Reshaping a minibinder against an SGNH esterase

A tryptophan sits in a loop of the SGNH hydrolase-type esterase domain-containing protein from Bacillota, offering a broad aromatic ring to any partner. The site also includes small hydrophobic residues and a helix rich in charged side chains.

The target sequence: MKKKKIVMFGDSLTDYFPMEKLSDIDAEFINSGVAGNTVPEMKARVRYDVLSFRPDIVIMQGGANDFQMSLYRGSKVVAGQLADLGERIRRELPEVKIYIESLYPAYTKRLGNMPSWAKEKSNEEIRRINEEIRRQCKERRIEYVDMYSRLAGEDGELPLQYTVDGIHLTDAAYDIVSGCLHELLRDII

The starting design, an 88-residue helical minibinder: SELERRMRELVRELQRRADNLERMVRELTDDPEEIARTARALERFQNTLKQLYRLIFEAGPDAPEDILERYGEFSQKNFEFYEELDRY

That tryptophan is Trp117. In each round, a script made one or two swaps in the working design, the best binder so far. All structures and binding effects described here were computed, and none was measured.

Round 1 tried p.Leu68Phe in binder helix 3, and predicted affinity rose. Leucine had rested against the target's Trp117, whereas phenylalanine found no consistent partner. Elsewhere, binder Ala39, Lys50 and Phe57 gained contacts, while Tyr53 lost some. These scattered changes did not clearly explain the gain, but Phe68 entered the working design.

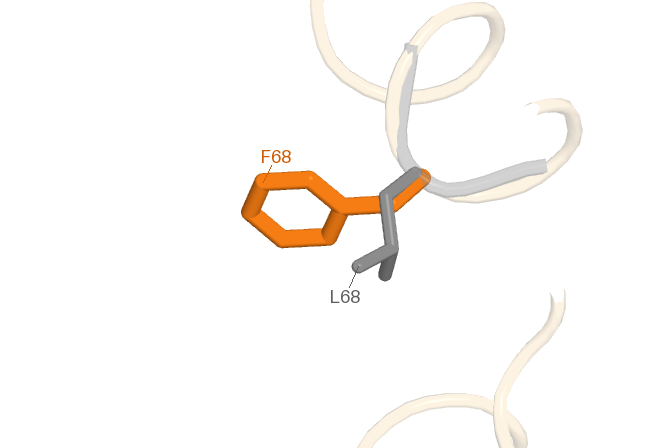
The p.Leu68Phe swap, with the old side chain gray and the new one orange; target residues, blue in close-ups, were too distant to be drawn here. These views use one predicted model apiece and draw its polar contacts as dashes; the text follows the consensus of the predictions, so the two can differ.

Round 2 paired p.Phe57Val in helix 2 with p.Asp86Asn in helix 3, for a large predicted loss. Phe57 had lain against target Trp117, Asp165 and His168, and Asp86 had formed a salt bridge with target Arg88. The variant could not be placed reliably on the target. Losing the ring, the charge or both may have been responsible.

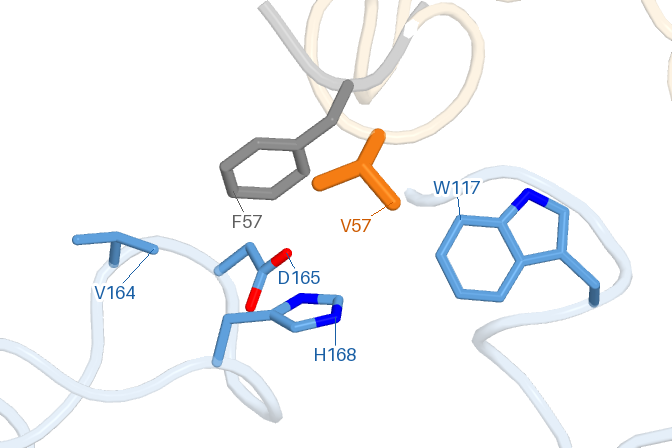
The p.Phe57Val swap beside target Trp117, Val164, Asp165 and His168.

With p.Gln46Tyr in round 3, predicted affinity fell sharply. From helix 2, glutamine had touched target Val34 and hydrogen-bonded to Asp49. No trustworthy binding position emerged for the variant, so one can only infer that a bulky, rigid ring fitted poorly where a flexible amide had been.

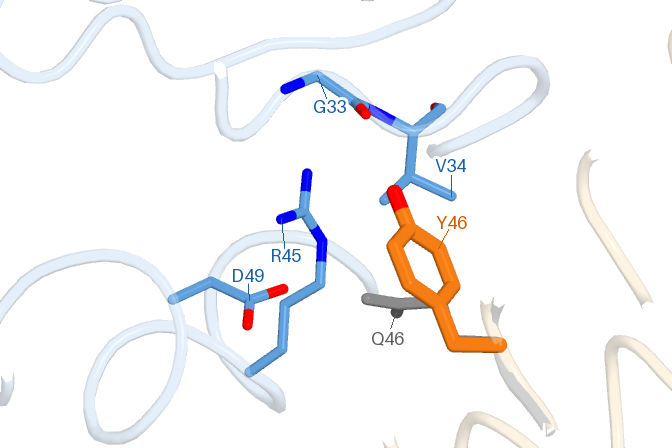
The p.Gln46Tyr swap overlaid on the earlier pose, with target Gly33, Val34, Arg45 and Asp49.

Round 4 combined p.Phe57Thr and p.Ser75Arg, leaving predicted binding essentially unchanged. Of the ring's target partners, threonine kept only His168. On helix 3, arginine replaced serine's hydrogen bond to target Glu41 with a salt bridge and reached the backbone of Gly36, while binder Asp86 lost its bridge to target Arg88. Gains and losses may have cancelled, and neither swap was kept.

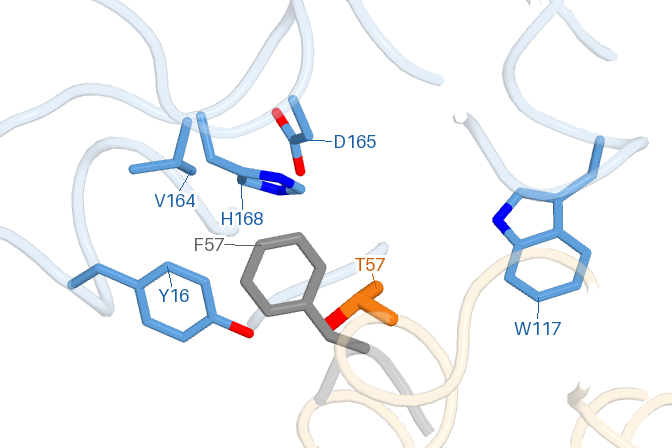
The p.Phe57Thr swap among target Tyr16, Trp117, Val164, Asp165 and His168.

Round 5 brought p.Ile56Met and p.Phe79Thr, and predicted binding was improved. On helix 2, isoleucine had made no lasting contact, but the longer, more flexible methionine reached target Trp117. Neighbouring Phe57 also settled against Met114 and Pro115 in that target loop. On helix 3, Phe79 had covered target Pro40, Glu41 and Ala44, while threonine touched only Ala44. Closer packing on the loop was a plausible cause, although neither swap was tested alone. Both were carried forward.

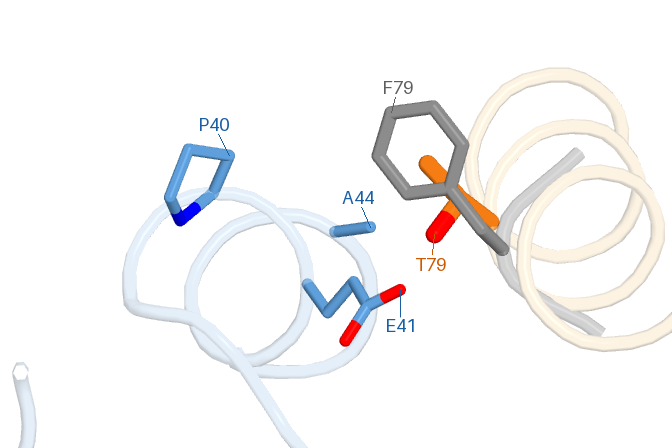
The p.Phe79Thr swap facing target Pro40, Glu41 and Ala44.

In round 6, p.Met56Trp gave lower predicted affinity. Despite its size, the new ring only grazed target Trp117, and binder Phe57 came away from target Met114. A pliable chain seemed to suit this spot better than sheer bulk, and Met56 stayed.

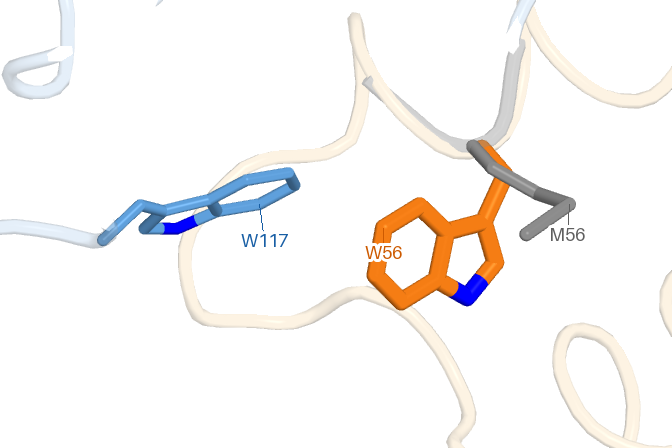
The p.Met56Trp swap near target Trp117, with the old binder overlaid on the new pose.

Round 7 tested p.Gly60Ala, and predicted affinity held about level. This glycine, in the loop between binder helices 2 and 3, had only brushed target Asn113, Met114 and Pro115. Alanine just skimmed Asn113, so its methyl group apparently added little. It was not adopted.

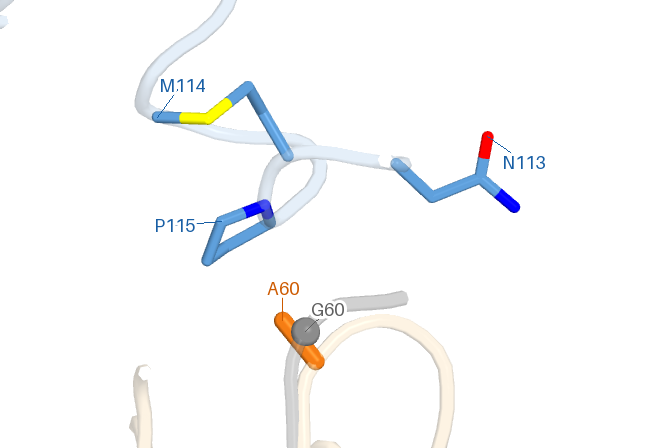
The p.Gly60Ala swap alongside target Asn113, Met114 and Pro115.

Round 8 introduced p.Ser75Lys, and predicted affinity was higher. Serine had offered a hydrogen bond to target Glu41. Lysine lay along that glutamate, formed a salt bridge with it and hydrogen-bonded to the backbone of target Gly36. Binder Tyr53 also regained hydrogen bonds to target Ser12 and His168. A long chain with a positive tip probably helped by reaching both the acid and the backbone. Lys75 joined the working design.

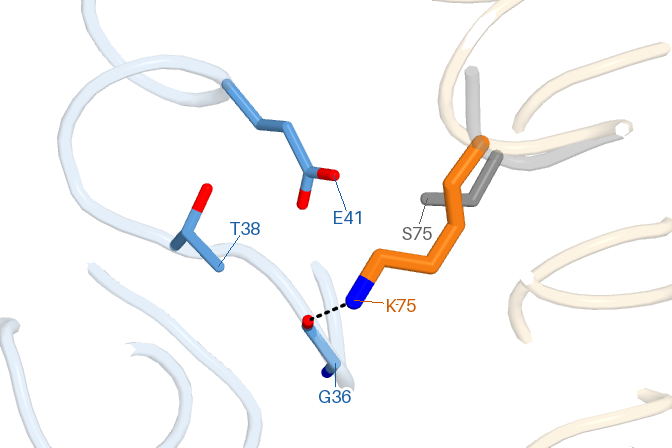
The p.Ser75Lys swap with target Gly36, Thr38 and Glu41.

After p.Arg54Ser and p.Asp86Trp in round 9, predicted binding was reduced. Arg54 on helix 2 had leaned on target Tyr16, which the short serine scarcely reached. Trp86 preserved the packing and backbone hydrogen bond with target Arg47 but, being uncharged, lost aspartate's salt bridge to it. Binder Ala39 and Gln46 also lost contacts with target Tyr48 and Asp49, respectively. Either swap could have caused the decline, and both were dropped.

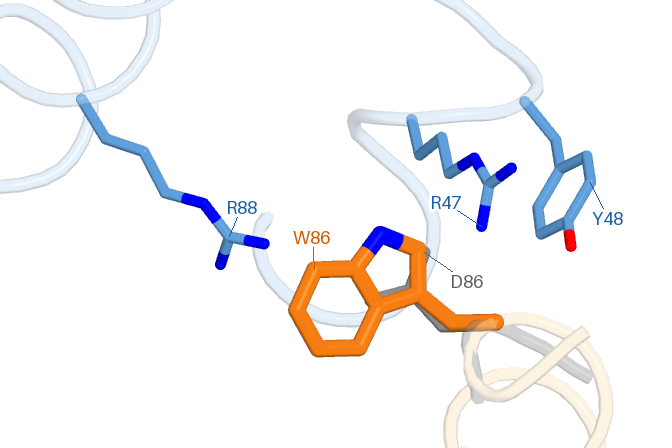
The p.Asp86Trp swap beside target Arg47, Tyr48 and Arg88.

Round 10 made the reversion p.Phe68Leu, with little change in predicted binding. Phe68 had by now come to rest on target Trp117, and leucine touched both that ring and Pro115. Either hydrophobic side chain seemed adequate here, suggesting that the earlier advantage of phenylalanine depended on the surrounding design. Phe68 remained.

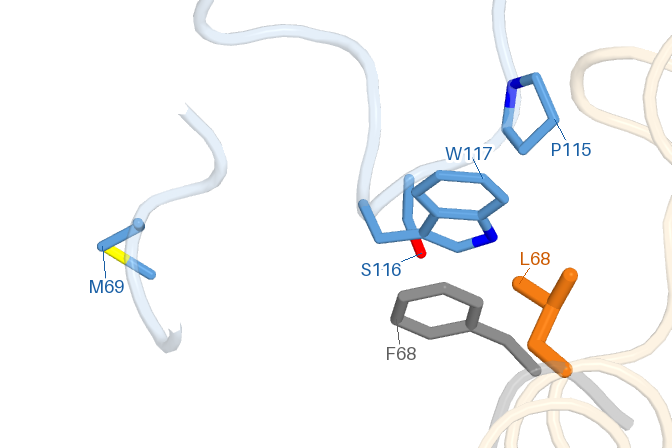
The p.Phe68Leu swap near target Met69, Pro115, Ser116 and Trp117.

Round 11 put p.Tyr53Ile into helix 2, and predicted affinity stayed about the same. Tyrosine had hydrogen-bonded to target Ser12 and His168 while nestling against Ala35, Gly36 and Met69. Isoleucine retained only Ala35. Binder Phe57 picked up target Tyr16, but the contacts did not really explain why so much could be given up. The working design kept its tyrosine.

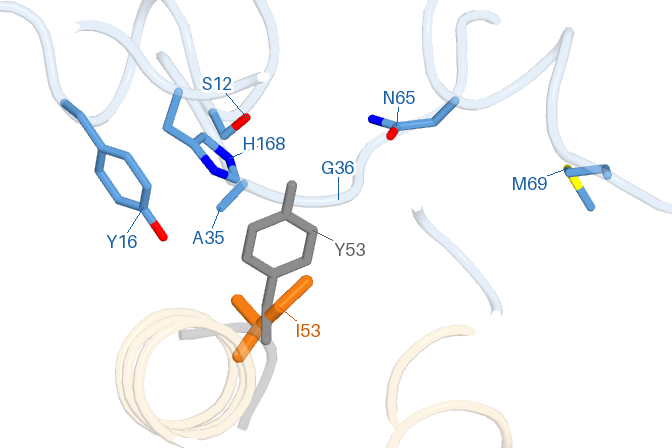
The p.Tyr53Ile swap among target residues including Ser12, Ala35, Gly36, Met69 and His168.

In round 12, p.Glu83Val produced no clear predicted gain or loss. This helix 3 glutamate had hardly reached target Ala44, and valine made no stable contact, as might be expected at the fringe of an interface. The swap was set aside.

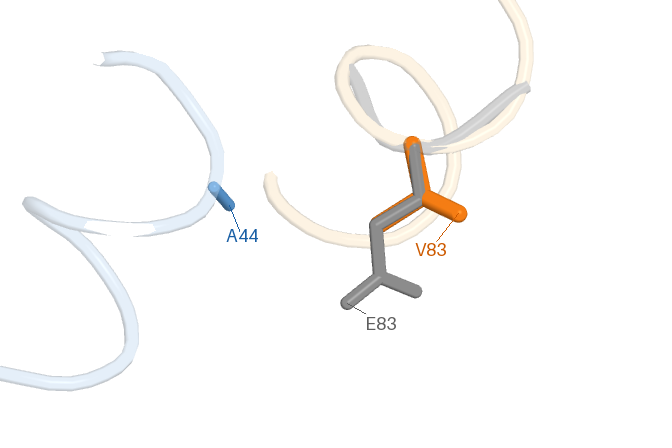
The p.Glu83Val swap near target Ala44.

Round 13 joined p.Tyr53Gly to p.Lys75Val, and predicted binding was roughly unchanged. The tyrosine's contacts and the salt bridge to target Glu41 disappeared, and the binder moved. Its Met56 and Phe57 lost packing on the tryptophan loop, while its Lys50 and Arg54 found hydrogen bonds to the target backbone, and the backbone of Gly53 bonded to target Tyr16. The new arrangement may have compensated for the losses. Neither swap was retained.

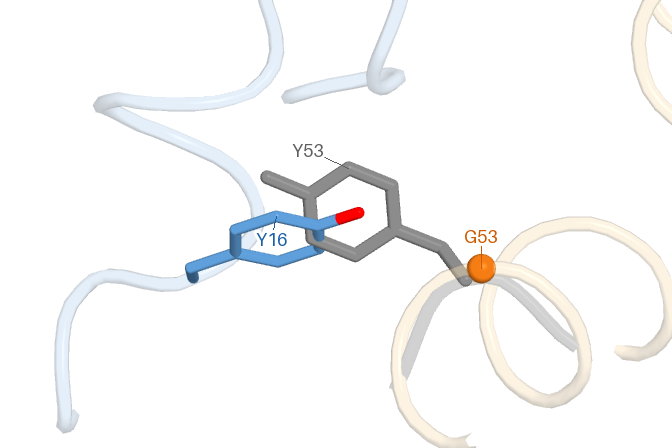
The p.Tyr53Gly swap with target Tyr16, the old binder overlaid on the new pose.

Round 14 placed p.Ala63Met in the binder's loop, and predicted affinity barely moved. Alanine had tucked against target Pro115 and Trp117, with a backbone hydrogen bond to the latter. Methionine made only glancing contact with Trp117, which suggested that those interactions contributed little. Ala63 stayed.

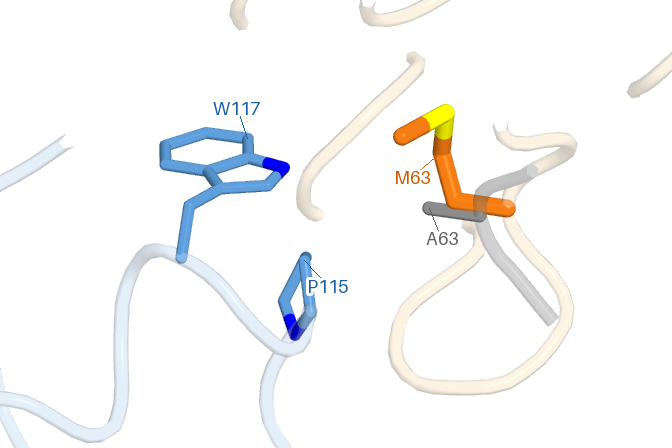
The p.Ala63Met swap next to target Pro115 and Trp117.

With p.Lys75Arg and p.Thr79Met in round 15, predicted binding was comparable to that of the working design. Arginine kept the salt bridge to target Glu41 but not the hydrogen bond to Gly36. Methionine spread over target Pro40, Glu41 and Ala44, much as the original phenylalanine had. The broader packing brought no evident net benefit, and the pair was left out.

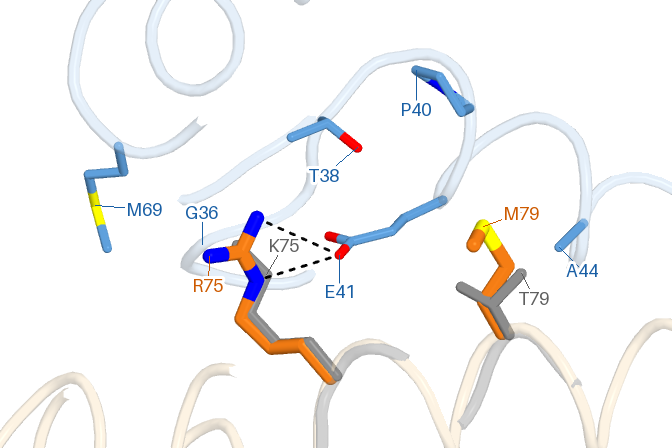
The p.Lys75Arg and p.Thr79Met swaps with target residues including Gly36, Pro40, Glu41 and Ala44.

Round 16 tried p.Ala63Val, and predicted affinity was again similar. The branched side chain gave up alanine's hold on target Pro115 and Trp117, while binder Phe57 gained contact with target Ile167. As with methionine, the position appeared tolerant, and the swap was not taken up.

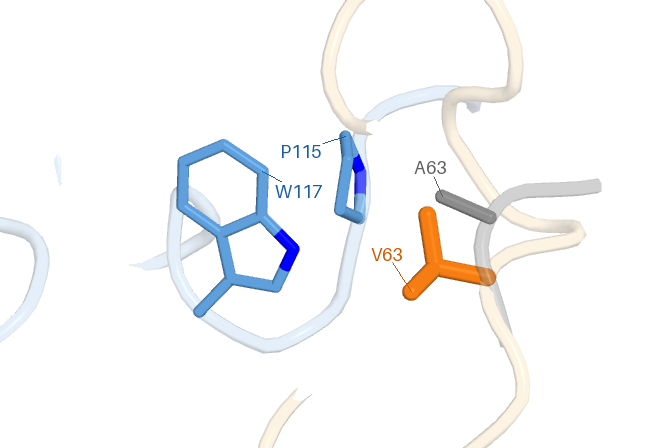
The p.Ala63Val swap beside target Pro115 and Trp117.

The best design overall was the one from round 8, carrying p.Ile56Met, p.Leu68Phe, p.Ser75Lys and p.Phe79Thr. Its predicted affinity was far higher than that of the starting design, and its interface was modelled with confidence.

Its sequence: SELERRMRELVRELQRRADNLERMVRELTDDPEEIARTARALERFQNTLKQLYRLMFEAGPDAPEDIFERYGEFKQKNTEFYEELDRY

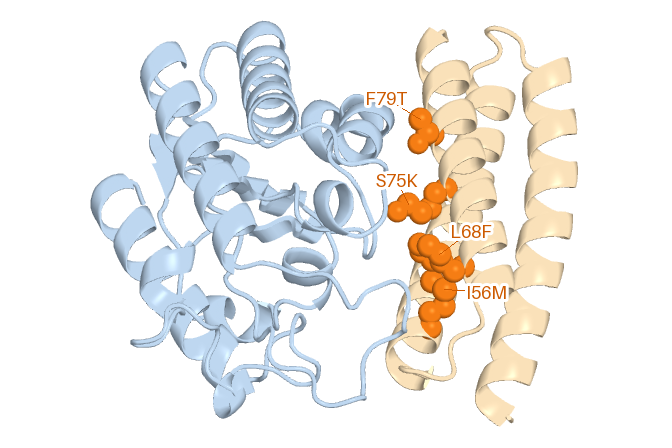
The whole final complex, with the target pale blue, the binder pale orange and the side chains that differ from the start as orange spheres.

Taken together, the predictions favored a binder that laid hydrophobic side chains against the target's Trp117 loop and paired opposite charges elsewhere. At the loop, that meant a flexible methionine at binder position 56, Phe57 beside it, and phenylalanine or leucine at 68. A long, positive side chain at 75 suited target Glu41, with lysine giving a predicted gain on its own. The favored design also retained Gln46 against target Val34 and Asp49, Arg54 against Tyr16, and an acidic Asp86 against Arg47, although positions 54, 57 and 86 were only changed in paired swaps. Binder Lys50, bridging to target Asp15, and Tyr82 and Leu85, resting on target Tyr48, were part of the interface but never varied.

The predictions argued against tyrosine at 46 and tryptophan at 56, and against removing the charge at 86 while shrinking residue 54 or 57. A small threonine was enough at 79, and positions 60, 63 and 83 tolerated what was tried. Even the well-connected Tyr53 could be replaced with little change in predicted affinity, as could Lys75 along with it when the binder shifted, so a wealth of modelled contacts did not by itself make a residue indispensable.